# Reading an antibody interface on GDP-mannose pyrophosphatase

The antibody Fv studied here covers a helix, its neighbouring loops and nearby strands on GDP-mannose pyrophosphatase from an Omnitrophica bacterium, a surface that mixes charged and nonpolar side chains. All structures and outcomes are computed predictions, untested by experiment.

Target sequence: MKKRRVLKNIIKRRRIFNGRLIKLYSQRHRFPGGYIGDLEVVIHPGAVLIVPFLKRDKIILIRQYRPVINSYIWELPAGTLDKNESPAACAKRELIEETGYSADNYKRIGFIYPAPGYTTEKIFIFEARKLKKVEADKEEDEVIRPRVFYKKEIENLLKSGRIVDAKTICALRLARVI

Starting design: VH: EVQLVQSGAEVKKPGASVKVSCKASGYTFTSYFIYWVRQAPGQGLEWIGEIYPAKSVANFNEKFKSRATLTVDTSTSTAYLELSSLRSEDTAVYYCARFKDDYYWGQGTLVTVSS VL: DIQMTQSPSSLSASVGDRVTITCKASQNVDIFVAWFQQKPGKAPKGLIRSATELLSGVPSRFSGSGSGTDFTLTISSLQPEDFATYYCQQLDNDPLTFGQGTKVEIK

Predicted complex (target, then binder):
């Protein structure tokens, strides 16, 4: 009789903290060499990041307030996946919500793990093209404010240290903006 | 209980238009895309497009883009597909669907296009 | 466009048989494949999401596997109510596309 051969690398996972944003677990794990150890894991549903081309040489970035660092930084539009939401659906929704544009073409160009040493977060990266404005300009004092940049402007912001968001830098490179 | 309830069967002549409704209940209508998919007799499934009700923004399969219109009425939680310039090849069952969290399909609306 | 190719197009099986249906994507779609069951005259019914995860109310005899381009739906012990047509769908990129279907018939 054949037994089903299953090697379970995650032996046990115990919830330490169930916060609003942070889902922290202690995980007992069987490593490839066979030894067993413990690590801390932040479980994350995943996210999308959109590179929105208004024109071939014009990209939309957003000025995002980030409470954790108490600062505004320049980012590409991004958002967390809802439960069982496809990355494509999330990208479409988040682009509209954060920039007021929709696009006719979305293409997934890859993904990144921002911090696989402690989080399961996976960020799916999309290009968006053939943009159409679908909302009136977001006025006043939004937490998020879109702005159009030329590729050369983005290069200068990077050189001067004014774009510091890792996922944004990675996606700009993957999309060959920089 | 999530439900998607569609309007009844339609018979149309070539060149006419048809408008199919899909009434949603049991969830927050504005938070979920509504997808439209059709199935010709004896054939597979074909995506027509989707609409984001909160913003009334639609995306289309290029094949249908020139003839399809997707709209919503958020006050009645109802989505609509309108397909114009009908041909006999448009004879199909038309479904609305939701593809987030659990997956739900409407019961389907048969549209028959014949001379 | 991402083409989803199912194999086989149809199969005959007996109650109690293990049934395997495959779906191949023309490019990498990660895990974003769903499986649906459709009986004649009925709307499709969701079985599997994200390649491997059973939807609510789906019997445990159904399972899914795969990632990237190659995906499999398995019915471990076929039941009388499982004679139907099965479809895969990719949700990774537009246009959303379905496999051509696999009809499972009584032997």

Residues are numbered sequentially along each chain, rather than by an antibody scheme. Those marked heavy or light belong to the antibody, and all others to the target. Each variant is compared with the parent, the best design so far.

## Light R49→H

Problem: Light R49, a framework residue, lies against the target's loop residue N84 and hydrogen-bonds to it. What happens with histidine here?

Solution: Predicted affinity increases greatly, and this variant becomes the parent. Histidine keeps both interactions, while the backbone of heavy D101 gains hydrogen bonds to K83 and N84, and some light-chain contact with R108 is lost. A shorter, largely neutral side chain may let the target's loop settle closer.

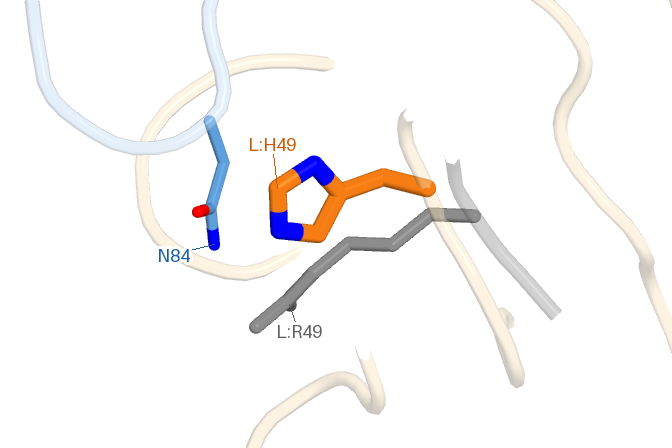
Light R49→H beside target N84, with the old side chain gray, the new one orange and target residues blue. Throughout, dashed lines are the polar contacts of just the one model drawn; some don't hold up in repeat predictions, and the text doesn't count them.

## Light D92→M

Problem: Light D92, in CDR-L3, forms a salt bridge with R108. How does uncharged methionine compare?

Solution: The change is predicted to improve binding and is carried forward. Methionine rests against P87, R108 and F124. Covering this largely nonpolar patch probably repays the lost salt bridge.

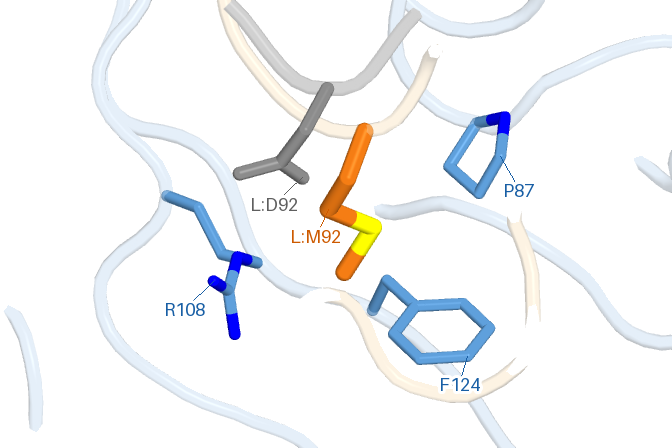
Light D92→M with target P87, R108 and F124.

## Light D94→S

Problem: Light D94, also in CDR-L3, pairs with the charge of K92 on the helix. What does serine do?

Solution: Predicted affinity is essentially unchanged, so the parent stays. Serine hydrogen-bonds to K92, which suggests that a small polar partner can stand in for a charged one.

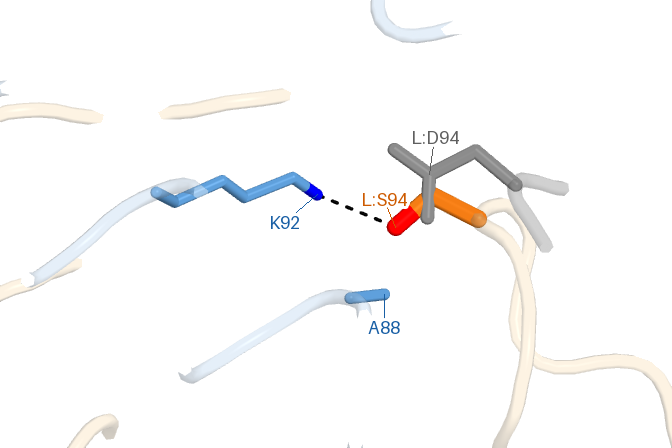
Light D94→S with target A88 and K92.

## Light D30→L and light D94→E

Problem: Light D30, in CDR-L1, forms a salt bridge with K122 and touches F124, while light D94 pairs with K92. What follows from leucine at the first and glutamate at the second?

Solution: The pair is strongly disfavored by the calculation and is dropped. No reliable binding arrangement emerges, so there are no contacts to interpret. Removing K122's partner or lengthening K92's could be responsible.

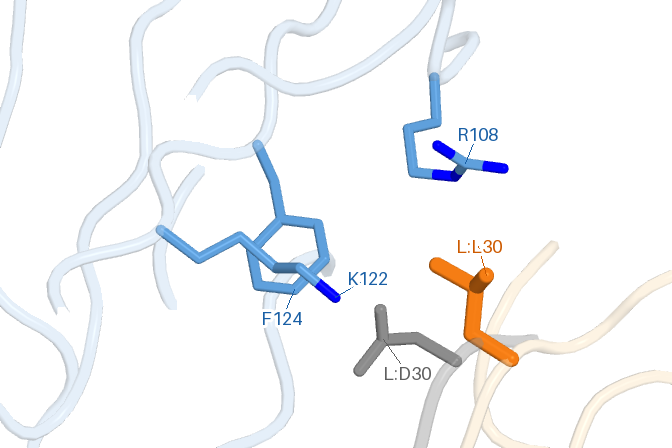
Light D30→L with target R108, K122 and F124.

## Heavy Y35→W

Problem: Heavy Y35, in CDR-H1, only grazes A89. How does the larger tryptophan fare?

Solution: It is predicted to destabilize the complex severely, and the parent stands. Tryptophan finds no consistent target contact, and heavy F33 loses A89. The bulkier ring may disturb its neighbours in the antibody.

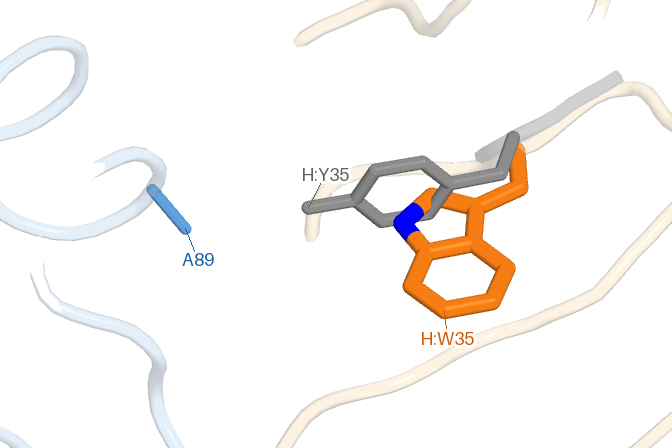
Heavy Y35→W near target A89.

## Light D94→L

Problem: Light D94 still has its salt bridge with K92. What if it becomes leucine?

Solution: Predicted affinity decreases sharply, and the change is discarded. The antibody shifts, leucine just brushes S86 and A88, and K92 loses its contacts with heavy E50 and heavy F33 as well. Unlike serine, leucine offers the lysine no polar group, which may explain the difference.

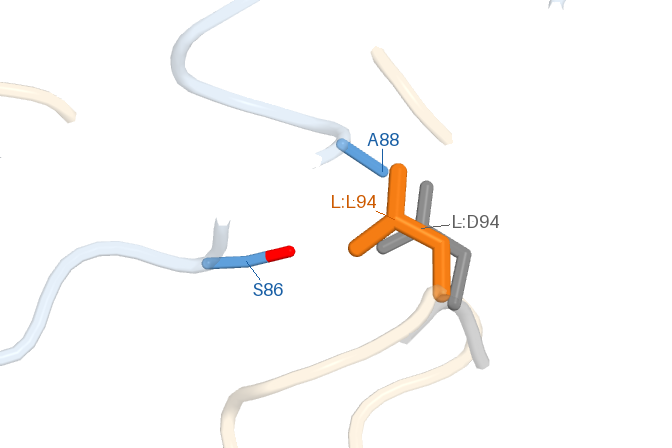
Light D94→L near target S86 and A88, with the old binder laid onto the new pose.

## Heavy D101→N

Problem: Heavy D101, in CDR-H3, hydrogen-bonds through its backbone to K83 and N84. What is the effect of asparagine?

Solution: The calculation shows no clear preference, so aspartate stays. Those hydrogen bonds persist, as we would expect of bonds made by the main chain.

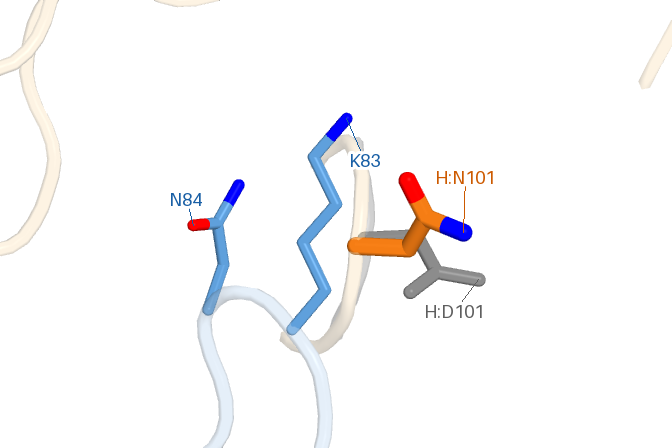
Heavy D101→N with target K83 and N84.

## Heavy V57→Y and light L55→Y

Problem: Heavy V57, in CDR-H2, nestles against I96, S102 and V134. Light L55, in CDR-L2, makes no lasting target contact. What if both become tyrosine?

Solution: The pair is expected to reduce affinity and is not kept. Heavy Y57 leaves V134 and reaches K92 and the backbone of A103, both of which heavy N59 loses. The ring may displace a useful neighbour, though light Y55, still away from the target, could also contribute.

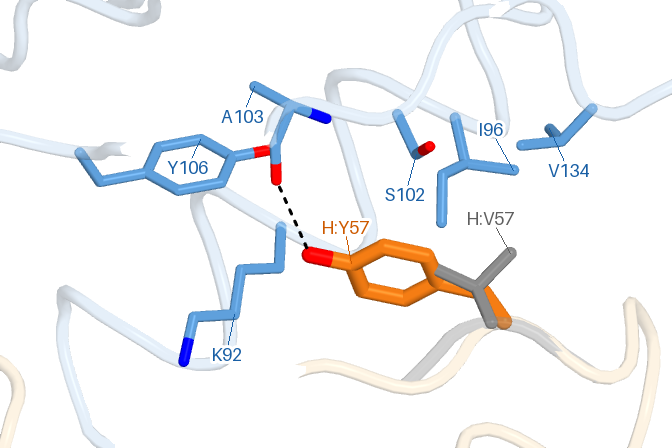
Heavy V57→Y with target K92, I96, S102, A103, Y106 and V134.

## Heavy Y103→H and light N93→Q

Problem: Heavy Y103, in CDR-H3, hydrogen-bonds to the backbone of N84, and light N93, in CDR-L3, hydrogen-bonds to R108. How do histidine and glutamine, respectively, compare?

Solution: Together they are expected to enhance affinity, and both enter the parent. Light Q93 keeps the hydrogen bond and also lies along R108, while heavy H103 has no persistent target contact. N84 gains hydrogen bonds with light S50 and the heavy D101 backbone but loses the one with light H49. Either the longer glutamine or this rearrangement could account for the gain.

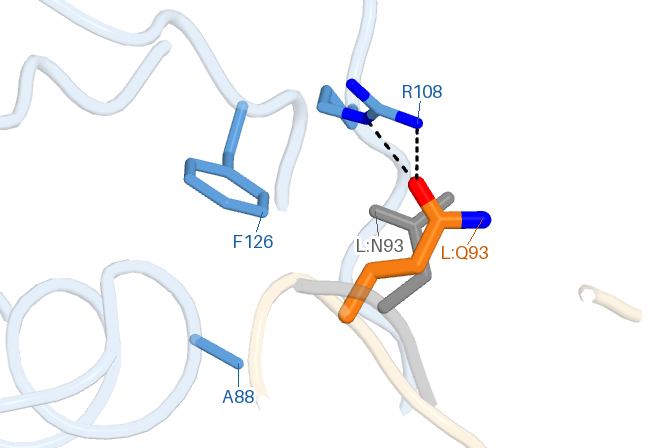
Light N93→Q with target A88, R108 and F126.

## Heavy Y52→K

Problem: Heavy Y52, in CDR-H2, leans on R93 and I96 and hydrogen-bonds to E97. What does lysine do here?

Solution: It is predicted to impair binding, so tyrosine remains. Lysine makes only glancing contact with R93 and forms no salt bridge with E97. It probably suffers from lacking a broad ring and from bringing positive charge near an arginine.

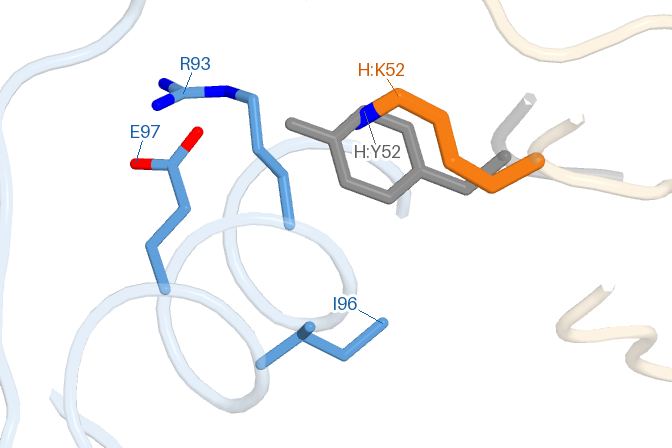
Heavy Y52→K with target R93, I96 and E97.

## Heavy Y52→F

Problem: Phenylalanine has the ring of heavy Y52 without the hydroxyl that bonds to E97. What happens with this change?

Solution: Predicted affinity holds about level, and the parent is retained. The ring stays against R93, though the E97 and I96 contacts go. Taken with the lysine variant, this suggests that the ring matters more than the hydroxyl.

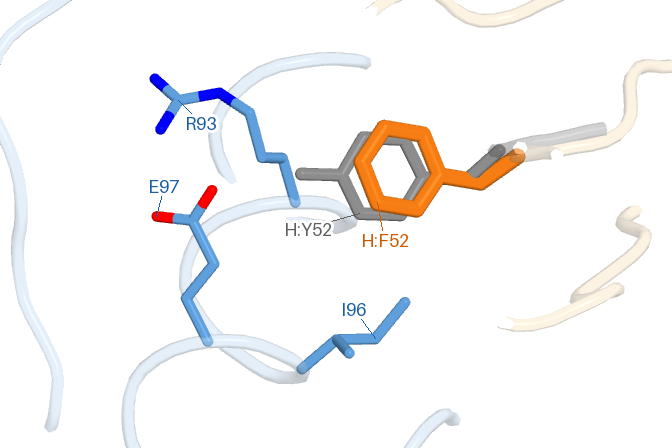
Heavy Y52→F with target R93, I96 and E97.

## Heavy A54→P

Problem: Heavy A54, in CDR-H2, has no regular contact with the target. What does the more rigid proline do?

Solution: The calculation finds little difference, and alanine stays. Proline also sits clear of the target, and the loop apparently accommodates it.

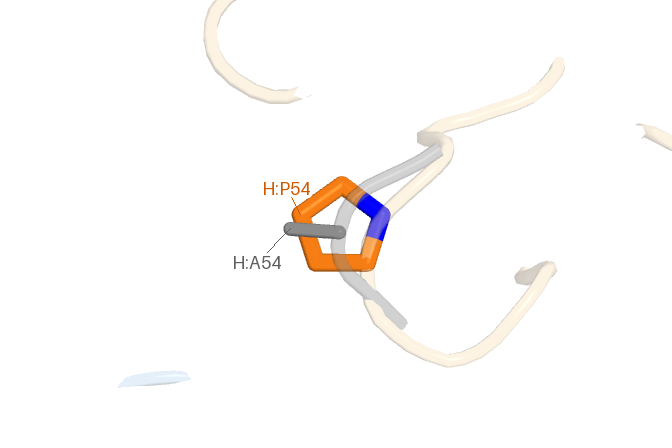
Heavy A54→P, with no target residue close enough to be drawn.

## Heavy F33→Q and light D94→M

Problem: Heavy F33, in CDR-H1, covers A89 and K92, and light D94 pairs with that same lysine. What results from glutamine at the first and methionine at the second?

Solution: Predicted affinity decreases, and neither change is kept. Heavy Q33 hydrogen-bonds to K92 but gives up A89, while light M94 meets Y106. The new contacts seem not to make up for the lost ring and salt bridge, though we cannot apportion the cost.

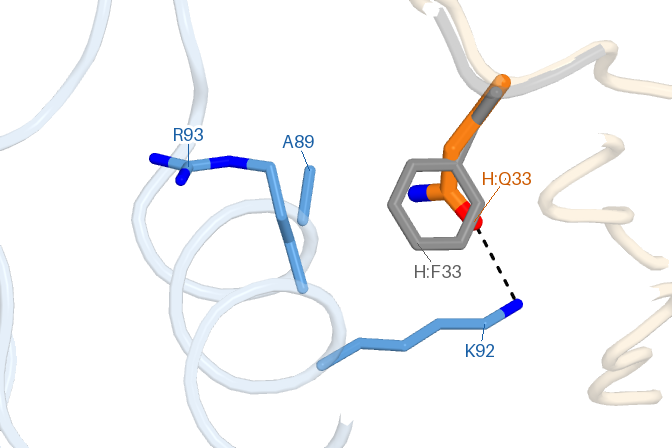
Heavy F33→Q with target A89, K92 and R93.

## Heavy V57→L

Problem: Heavy V57 touches I96, S102 and V134. How does the slightly larger leucine fare?

Solution: Binding is predicted to be much the same, so valine remains. Leucine keeps I96 and trades S102 and V134 for K92, apparently an even exchange.

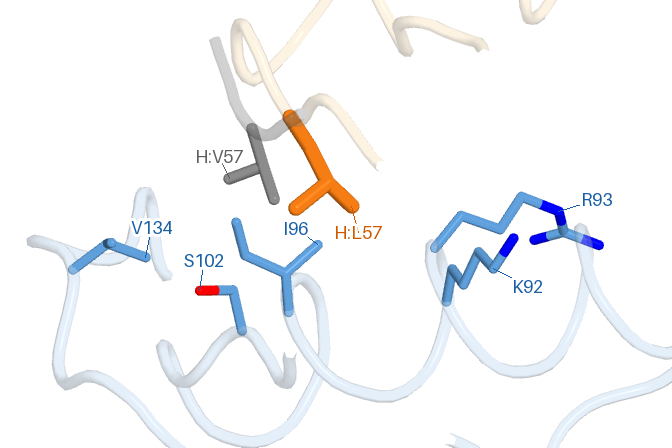
Heavy V57→L with target K92, R93, I96, S102 and V134.

## Light F32→M

Problem: Light F32, in CDR-L1, sits against L81, P87 and F124. What happens with methionine in its place?

Solution: The variant is neither favored nor disfavored by the calculation, and the parent stands. Methionine loses L81 but still covers P87 and F124, so nonpolar bulk seems sufficient without a ring.

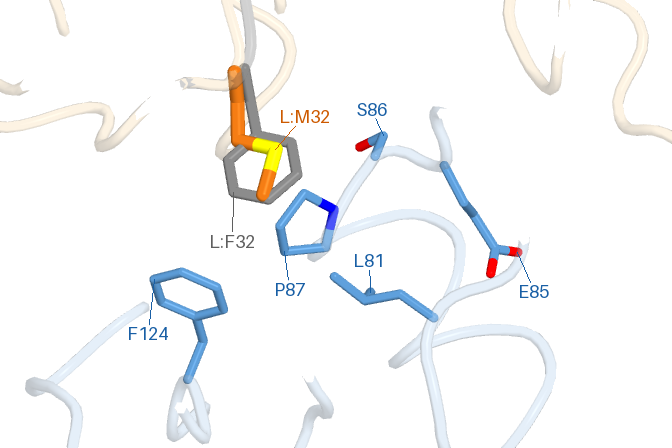
Light F32→M with target L81, E85, S86, P87 and F124.

## Light D30→N and light Q93→Y

Problem: Light D30 pairs with K122 and touches F124, while light Q93 lies along R108 and hydrogen-bonds to it. What do asparagine and tyrosine, respectively, bring?

Solution: The combination is predicted to destabilize the complex and is set aside. Light N30 has no salt bridge and only skims K122 and F124. Light Y93 keeps the hydrogen bond to R108 but loses the close packing. Either loss could matter.

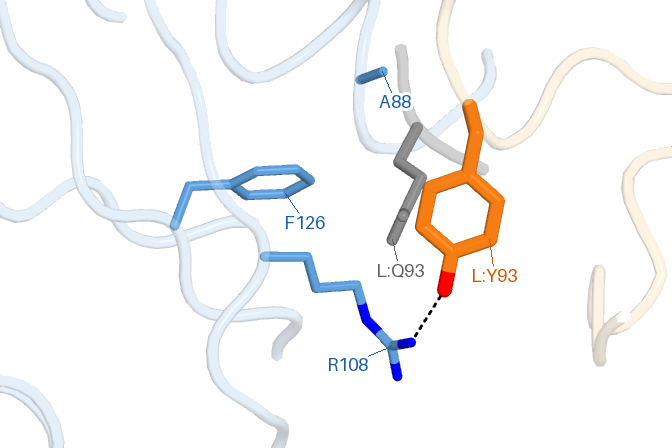
Light Q93→Y with target A88, R108 and F126.

## Light F32→Y and light E53→Q

Problem: Light F32 covers L81, P87 and F124. Light E53, in CDR-L2, forms a salt bridge with K83 and a hydrogen bond with N84. What follows from tyrosine at the first and glutamine at the second?

Solution: Predicted affinity scarcely moves, and the parent is kept. Tyrosine preserves the ring's contacts, while glutamine merely grazes N84. The bonds made by light E53 may be worth little, unless tyrosine offsets their loss.

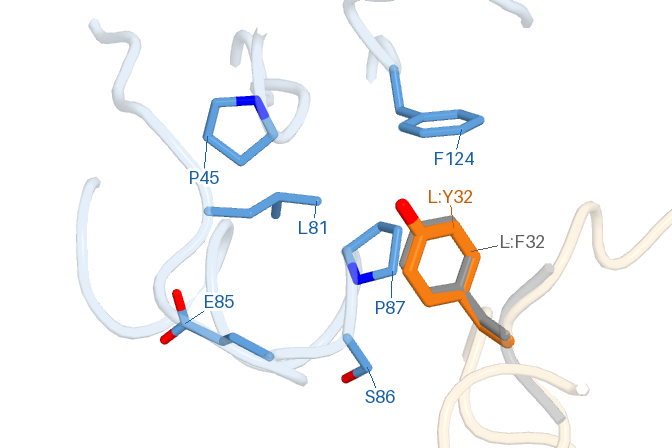
Light F32→Y with target P45, L81, E85, S86, P87 and F124.

## What this target wants from a binder

The best design carries light R49→H, light D92→M, light N93→Q and heavy Y103→H. Its interface is modelled with confidence, and its predicted affinity is far above that of the starting design.

Final design: VH: EVQLVQSGAEVKKPGASVKVSCKASGYTFTSYFIYWVRQAPGQGLEWIGEIYPAKSVANFNEKFKSRATLTVDTSTSTAYLELSSLRSEDTAVYYCARFKDDHYWGQGTLVTVSS VL: DIQMTQSPSSLSASVGDRVTITCKASQNVDIFVAWFQQKPGKAPKGLIHSATELLSGVPSRFSGSGSGTDFTLTISSLQPEDFATYYCQQLMQDPLTFGQGTKVEIK

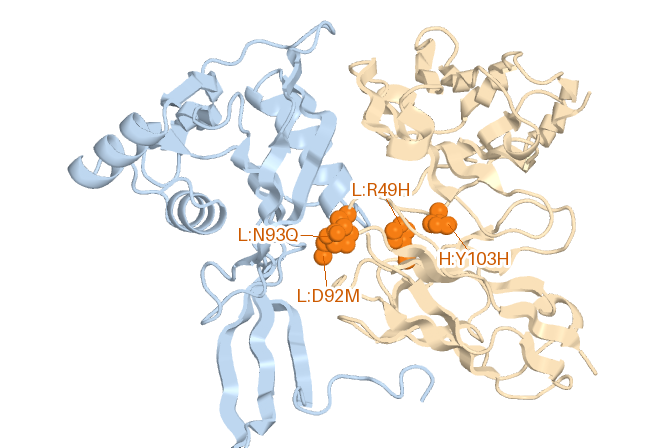
The final complex, with the target pale blue, the binder pale orange and the side chains that differ from the start as orange spheres.

The predictions favor nonpolar cover for the target's P87 and F124, from methionine at light 92 and phenylalanine or methionine at light 32. Beside N84 they prefer histidine to arginine at light 49. They also favor light Q93, along R108, together with heavy H103, a pair tested only jointly.

On the helix, the modelled interface surrounds K92 with heavy F33, heavy E50, heavy N59 and a small polar residue at light 94, either aspartate or serine. An aromatic ring at heavy 52 suits R93, and valine or leucine at heavy 57 suits I96.

The calculations argue against tryptophan at heavy 35, lysine at heavy 52 and leucine at light 94. Less certainly, since the evidence comes from paired changes, they favor avoiding tyrosine at heavy 57, keeping the ring of heavy F33, and keeping light D30 opposite the target's K122.